# Shaping a minibinder against fructose-1,6-bisphosphatase isozyme 2

Target, fructose-1,6-bisphosphatase isozyme 2: MSFDFLQDGSSPYGARYVGSMVSDIHRTIAYGGIFMYPANEKSPKGKLRLLYECNPIAFLIEQAGGMATTGSQRVLDVQPVEIHQRVPFVVGSPDDVNEFLTFVKKHQ

Starting binder, 92 residues: REELSAEEALEELAELMFKNVKILADMFKNGKIDEEDMKEVLQKMYKVIKAVIKAFAKRRKASEEEVERVEERLAQYGKKYLSMMESIIRRQ

The predicted pose of the binder on its target:
Amino acid sequence: MSFDFLQDGSSPYGARYVGSMVSDIHRTIAYGGIFMYPANEKSPKGKLRLLYECNPIAFLIEQAGGMATTGSQRVLDVQPVEIHQRVPFVVGSPDDVNEFLTFVKKHQ
Amino acid sequence: REELSAEEALEELAELMFKNVKILADMFKNGKIDEEDMKEVLQKMYKVIKAVIKAFAKRRKASEEEVERVEERLAQYGKKYLSMMESIIRRQ
């Protein structure tokens, strides 16, 4: 399942983040699956900037019929408190994102 | 189908840009950021929106004419919001 591949957080995204973010989002919309920039030891609050990276992408994903979440909250509902604020960023089809959220709750 | 066109999606992204301008203006008035911070964030947001709306227009198979209109309107919004931020800076 593509969910397990993307849940690793270290796969194709990490190698091409700067040059391919839009292509990765387009691929997720077109072929399904989940795309994640989770928090990790190197990026404890996530990788992407809420105000000017996550919010425009989250809007477009939702217009394409997808979902965008930090894992705990809809990205577009996060209130910015700093201009360079980062958040965890999880996007994909509603089914795949909801499956991820169910998995997270089950293992709390 | 009731999906938004690229032009309609741009109008919604322009509202997001406006919301961000208001947030930046508040932070500037409270001394949390300076003029260069506000301009940098607006410029970076504009670049992200430009790239993403072009990819969205391609996905929607927008005509060449619609792409041209979308790009022109995005440029108009960019100029409008930059002008608004300059006006806010002058009032401080």
């Amino acid at each position: 399942m593509s969910f397990d591949f993307l849940q690793d957080g270290s796969s194709p995204y990490g190698a091409r983040y700067v040059g391919s973010m839009v292509s990765d989002i387009h691929r997720t919309i077109a072929y399904g699956g989940i795309f994640m920039y989770p928090a990790n030891e190197k990026s404890p609050k996530g990788k992407l900037r809420l105000l000017y990276e996550c919010n425009p992408i989250a809007f477009l994903i939702e217009q394409a019929g997808g979902m965008a979440t930090t894992g705990s909250q809809r990205v577009l509902d996060v209130q910015p408190v700093e201009i360079h604020q980062r958040v965890p960023f999880v996007v994909g089809s509603p089914d795949d994102v909801n499956e991820f959220l169910t998995f997270v709750k089950k293992h709390q | 189908r009731e999906e938004l066109s690229a032009e309609e999606a741009l109008e919604e992204l322009a509202e997001l840009m406006f919301k961000n301008v208001k947030i930046l203006a508040d932070m500037f008035k409270n001394g949390k950021i300076d003029e260069e911070d506000m301009k940098e964030v607006l410029q970076k947001m504009y670049k992200v929106i430009k790239a993403v709306i072009k990819a969205f227009a391609k996905r929607r198979k927008a005509s060449e004419e619609e792409v041209e209109r979308v790009e022109e309107r995005l440029a108009q919004y960019g100029k409008k919001y930059l002008s608004m931020m300059e006006s806010i800076i002058r009032r401080q």

The site on the target includes a largely nonpolar helix carrying Pro56, Phe59, Leu60 and Gln63, a neighbouring helix from Val22 to Tyr31, and loops bearing Leu51, Tyr52 and Ile83. The binder lays its first two helices across this surface. Every structure and outcome here is computed, not measured.

Each trial mutates the current lead, initially the starting binder, and is judged against it.

## The second helix and the target's Leu60

Trial 1. Do A9Y, V52R, F56Q and R59Q hurt or help binding?

Prediction: They hurt badly, and no reliable bound structure emerges. In the lead, the binder's Val52 and Phe56 both rest on target Leu60, while Ala9 and Arg59 only graze the target. Putting charged and polar groups against that leucine is a plausible cause, though the four mutations cannot be separated.

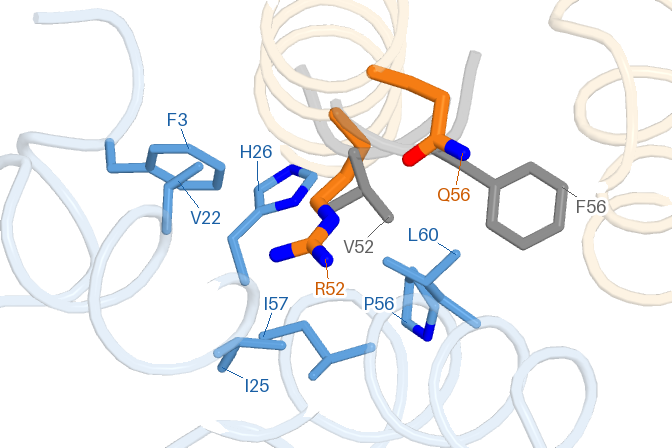
V52R and F56Q near target Ile25, Ile57 and Leu60, with old side chains gray, new ones orange and target residues blue. Here and below, any dashes link polar atoms that lie close in one sampled model; the text counts only contacts that most of the models share.

Trial 2. Is the M27R, F56T variant affinity-enhancing, affinity-reducing or neutral?

Prediction: Strongly affinity-reducing, with no dependable placement on the target. The binder's Met27 normally lies against target Ile83, and its Phe56 against Leu60 and Gln63. A charge at one spot and a short polar group at the other probably weaken two separate patches.

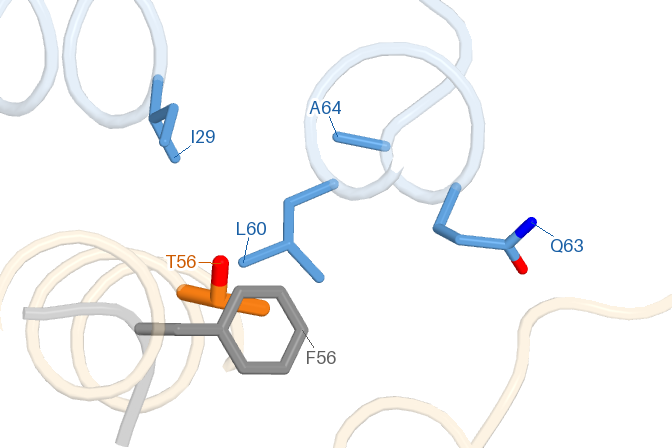
F56T beside target Ile29, Leu60, Gln63 and Ala64.

Trial 3. How do V41A and F56R change binding?

Prediction: They erode it. The binder's Ala41 still reaches target Tyr52 and Ile83, but Arg56 only skims the surface the phenyl ring covered. Binder Arg60 also loses its hydrogen bond to the backbone of target Gln63, making position 56 the likelier culprit.

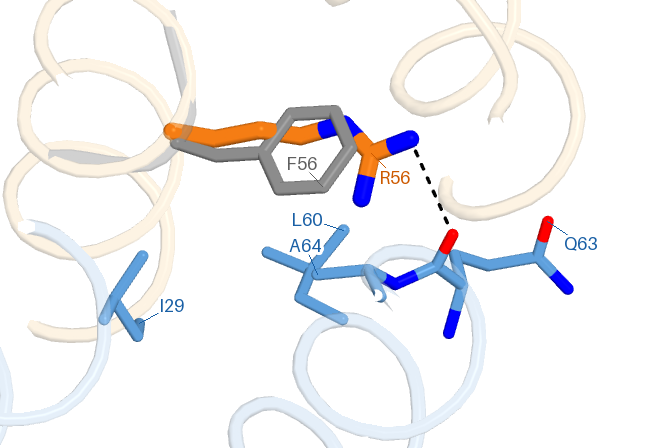
F56R near target Leu60 and Gln63, with the old binder overlaid on the new pose.

## Around the target's Leu51 and Tyr52

Trial 4. Would L16I and V41L disrupt binding?

Prediction: Yes, severely, leaving no trustworthy model of the complex. In the lead, binder Leu16 meets target Asn55 and Pro56, and binder Val41 meets Tyr52 and Ile83. Both replacements remain hydrophobic, so shape may be the problem, but there are no new contacts to check.

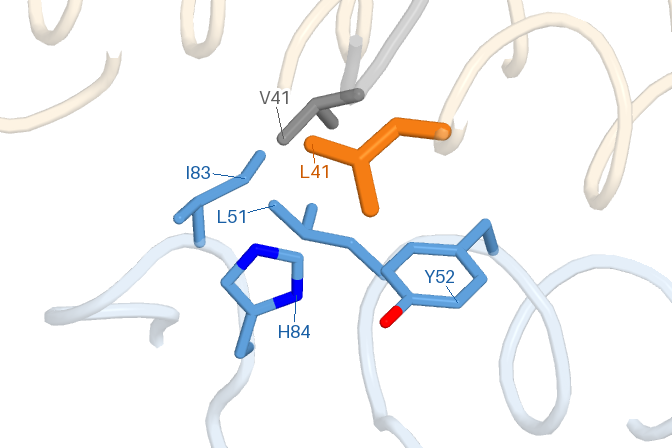
V41L among target Leu51, Tyr52, Ile83 and His84.

Trial 5. With L16Q, K44P, V48I and F56M, does the binder become less sticky?

Prediction: Yes, far less, and it finds no convincing pose. All four original side chains touch the target, including Lys44 at target Tyr52 and Val48 at Glu53 and Pro56. Proline lacks the backbone NH a helix needs, so it is one suspect among several.

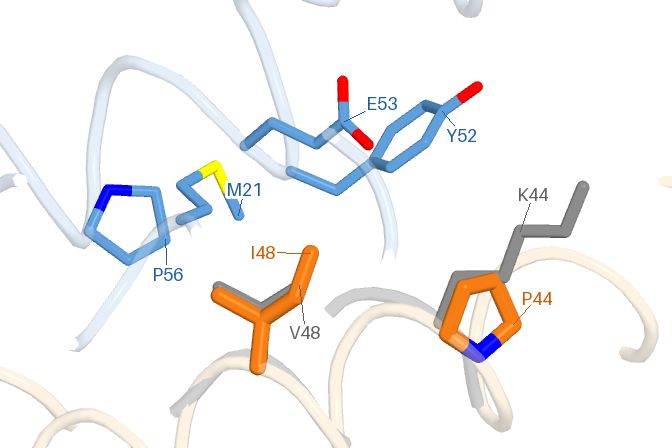
V48I and K44P near target Tyr52, Glu53 and Pro56, with the variant overlaid on the lead's pose.

Trial 6. Are N20D and I49L worth making?

Prediction: Probably not, as binding falls. The binder's Asn20 hydrogen-bonds to the backbone of target Leu51, whereas Asp20 hardly reaches that residue, perhaps because it lacks the amide's donor group. Binder Leu49 also gives up the contact that Ile49 makes with target Pro56.

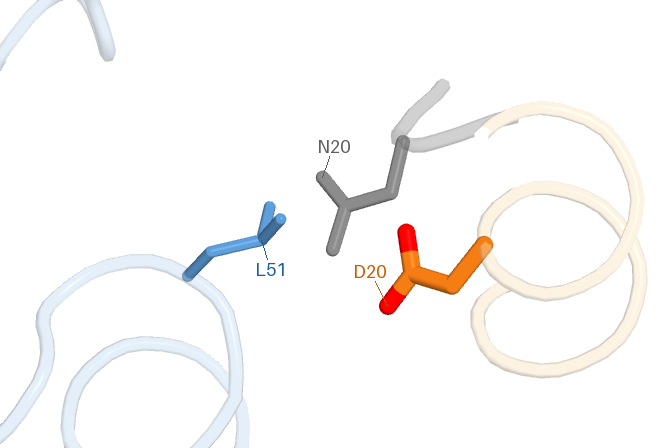
N20D next to target Leu51.

Trial 7. Do N20Y and D37M help or hurt?

Prediction: They hurt greatly, and the binder cannot be placed with confidence. Its Asp37 has no consistent target contact to lose, which points toward position 20. A bulky tyrosine probably cannot reproduce asparagine's close hydrogen bond to target Leu51.

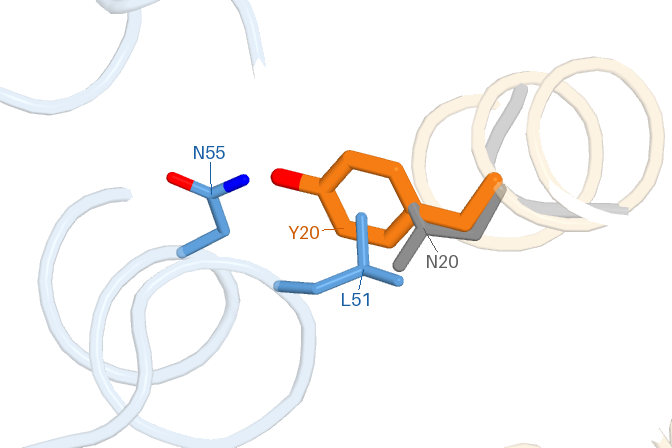
N20Y near target Leu51 and Asn55, with the variant overlaid on the lead's pose.

Trial 8. How would you classify I23T, M45L, V48T and A51F together?

Prediction: Affinity-enhancing, and this becomes the current lead. The binder's Ala51 only brushes target Val22, but Phe51 spreads across Val22, Ile25 and His26. Binder Thr48, about the size of valine, adds a hydrogen bond to the backbone of target Tyr52.

Binder Leu45 keeps methionine's contact with target Tyr52 and adds Pro56, while Thr23 trades packing on Leu51 for a light touch on Pro80. The new ring and hydroxyl look useful, but the credit belongs to the set.

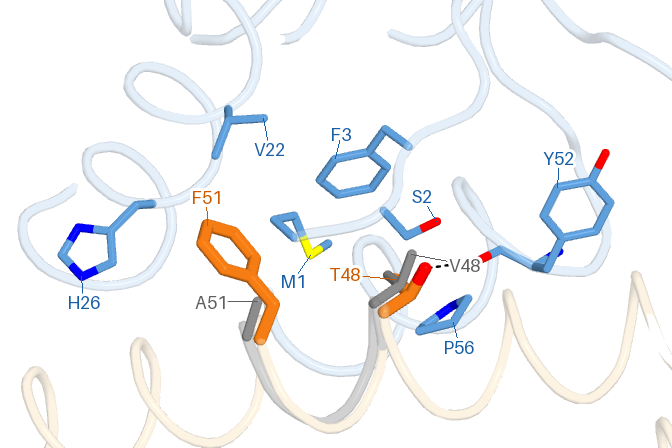
V48T and A51F near target Val22, His26, Tyr52 and Pro56, with the old binder overlaid on the new pose.

## The target's Val22 to Tyr31 helix and its surroundings

Trial 9. What do F56W and R59A do to binding?

Prediction: They weaken it. In the current lead, binder Phe56 touches target Ile29, Leu60, Gln63 and Ala64, but Trp56 keeps only Leu60. Removing binder Arg59 costs a hydrogen bond to the backbone of target Ile29. The binder shifts, and fresh contacts with target Phe3, Leu6 and Tyr13 evidently do not compensate.

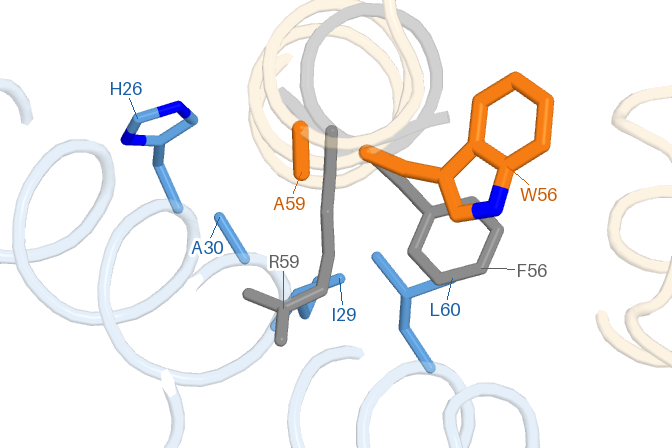
F56W and R59A near target Ile29, Ala30 and Leu60, with the old binder overlaid on the new pose.

Trial 10. Would binding be disrupted by E12L and A55M?

Prediction: Yes, heavily. Binder Leu12 keeps target Phe59 and adds Gln63. However, where binder Ala55 sits against target His26 and Ile29, Met55 holds only His26. The pose moves and binder Phe56 leaves target Gln63 and Ala64, suggesting that methionine is too long for this gap.

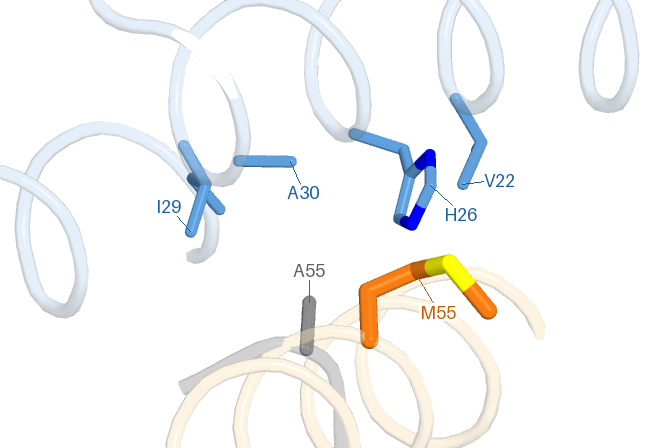
A55M beside target His26, Ile29 and Ala30.

Trial 11. Do M27F and V52A make the binder less sticky?

Prediction: No, it becomes stickier, and the variant takes over as the current lead. Binder Phe27 covers target Val81, Glu82 and Ile83 just as methionine does. Ala52 loosens valine's contacts with target Ile29 and Leu60, while binder Thr48 gains Glu53 and Ile57. The smaller residue may let the helix settle, or the rigid ring may fit the loop better.

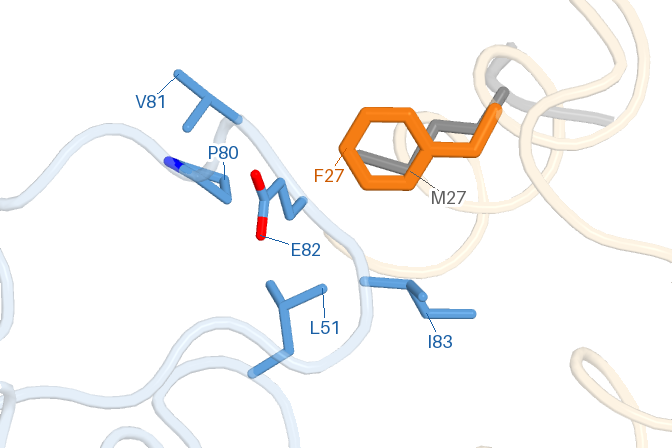
M27F against target Val81, Glu82 and Ile83.

Trial 12. Is the pair K47R and A55G worth it?

Prediction: Probably not, since binding drops. Binder position 47 stays marginal, grazing target Val22 in place of Phe3. Gly55 loses alanine's packing on target His26 and Ile29, and binder Phe51 lets go of Ile25 and His26. Together with the methionine result, this suggests that an alanine methyl is about the size that fits.

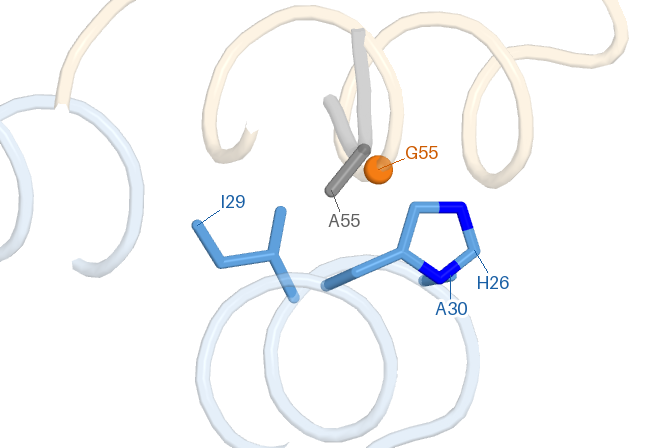
A55G facing target His26, Ile29 and Ala30.

## Along the target's Pro56 to Ala64 helix

Trial 13. Do A9S and F56T hurt or help the interaction?

Prediction: They hurt it sharply. Binder Ser9 gains a hydrogen bond to target Gln63, but Thr56 retains little of phenylalanine's grip on Leu60, Gln63 and Ala64. Binder Leu4 and Arg60 both lose target Gln63 as well. One new polar contact seems poor payment for the ring.

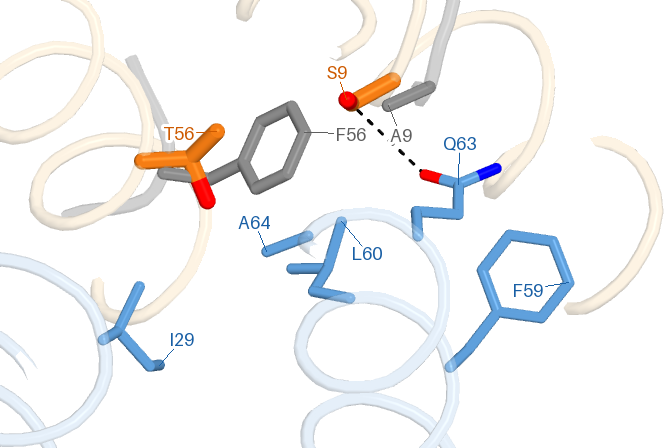
F56T and A9S around target Phe59, Leu60 and Gln63.

Trial 14. Are F56Q and R59S affinity-enhancing, affinity-reducing or neutral?

Prediction: Markedly affinity-reducing. Binder Gln56 abandons target Leu60, Gln63 and Ala64, and Ser59 lacks arginine's hydrogen bond to the backbone of target Ile29. The binder slides, and its Leu13, Phe51 and Ala55 each shed a contact. Positions 56 and 59 may together hold this end in place.

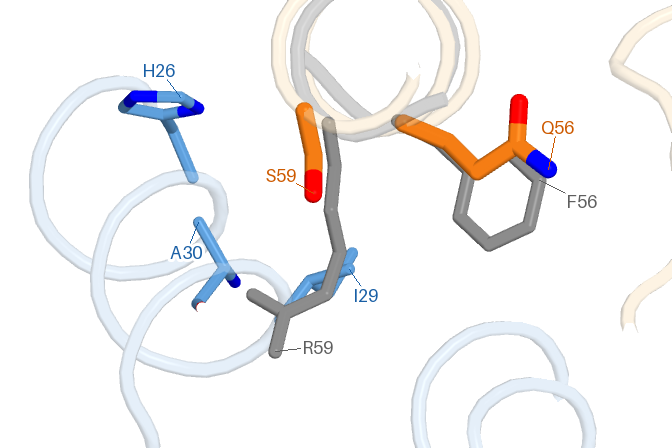
R59S and F56Q near target His26, Ile29 and Ala30, with the old binder overlaid on the new pose.

Trial 15. How do L13F and K32E affect binding?

Prediction: They erode it severely. Binder Phe13 touches the same target residues as leucine, Pro56, Phe59 and Leu60, and Glu32 loses only a faint contact with target Val81. Small gains and losses appear elsewhere. Crowding or charge reversal could matter, but the contacts do not explain so large a fall.

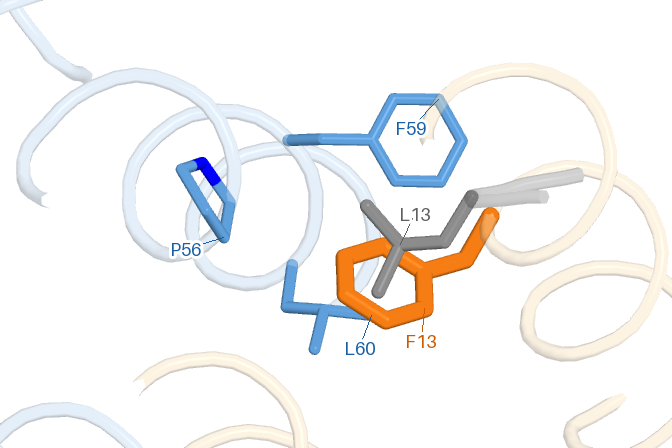
L13F against target Pro56, Phe59 and Leu60.

## The middle and edges of the interface

Trial 16. Would I49A and K58V disrupt the interaction?

Prediction: No, they enhance binding, giving a new current lead. Binder Val58 keeps lysine's contacts with target Ala30 and Tyr31 without carrying a charge. Ala49 largely withdraws from target Pro56, while binder Ala52 now packs against Ile57 and Thr23 against Leu51. Less bulk may allow closer seating, though neither mutation is tested alone.

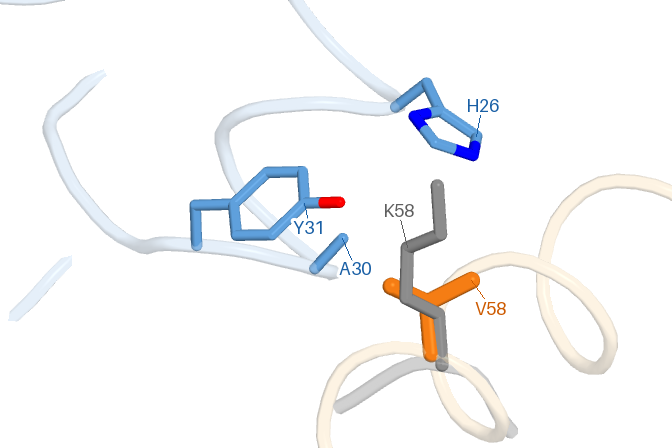
K58V beside target His26, Ala30 and Tyr31.

Trial 17. With A9V and L16I, is the binder any less sticky?

Prediction: No, about equally sticky, so the lead stays. Binder Val9 moves from grazing target Phe59 and Leu60 to resting on Gln63, and Ile16 preserves leucine's contacts with target Asn55 and Phe59. This tolerance casts suspicion on V41L in trial 4, although the surrounding binder has since changed.

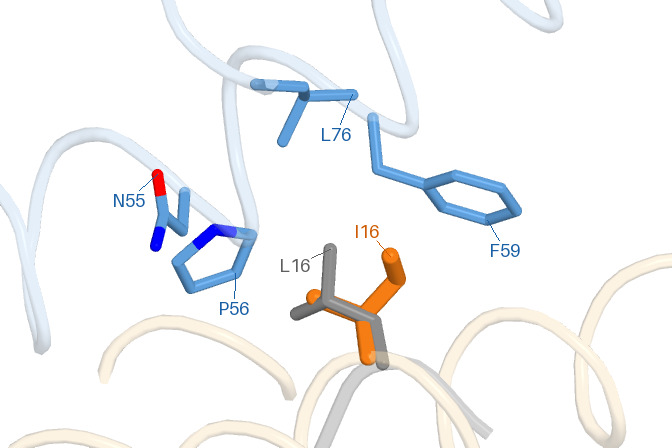
L16I near target Asn55, Pro56 and Phe59.

Trial 18. What about E12L, L24Q, V41A and F51H: worth it?

Prediction: Probably not, because binding declines. The binder's Leu12, Gln24 and Ala41 keep their target partners, and its Asp37 gains a hydrogen bond to target His84. But binder His51 holds only target Val22, losing Ile25 and His26, and Ala52 leaves Ile57. The smaller, more polar ring probably covers this patch less well.

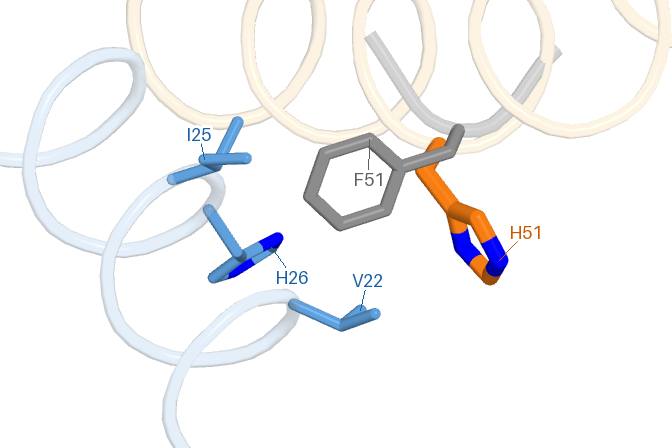
F51H facing target Val22, Ile25 and His26.

## What this target wants

The best design is the lead from trial 16, carrying I23T, M27F, M45L, V48T, I49A, A51F, V52A and K58V. It is predicted to bind far better than the starting binder, with a confidently modelled interface.

Final binder: REELSAEEALEELAELMFKNVKTLADFFKNGKIDEEDMKEVLQKLYKTAKFAIKAFAVRRKASEEEVERVEERLAQYGKKYLSMMESIIRRQ

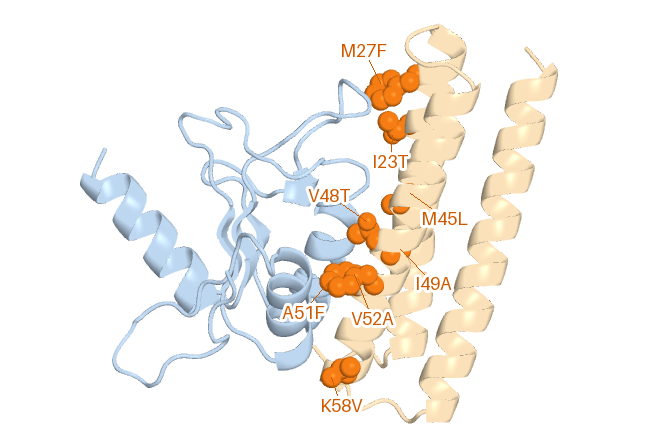
The final complex, with the target pale blue, the binder pale orange and side chains that differ from the start as orange spheres.

Because mutations always come in groups, preferences at single positions are inferences. The predictions favor phenylalanine at three binder positions: 56 over target Leu60, Gln63 and Ala64; 51 over Val22, Ile25 and His26; and 27 over the Val81 to Ile83 loop. Every variant that replaces Phe56 fares worse, even with tryptophan.

Between the rings, they favor small side chains: alanine at binder positions 49, 52 and 55. Moderate nonpolar residues supply further packing, with binder Leu13 on target Pro56 and Phe59, Leu16 on Asn55 and Phe59, Val41 and Leu45 on Tyr52, and Val58 on Ala30 and Tyr31.

The favored polar groups reach the target's backbone: binder Asn20 to Leu51, Thr48 to Tyr52, Arg59 to Ile29 and Arg60 to Gln63. The predictions argue against giving up these hydrogen bonds, putting charge at binder positions 27, 52 or 56, enlarging Leu13 or Val41, swapping Ala55 for methionine or glycine, or placing proline within the second helix.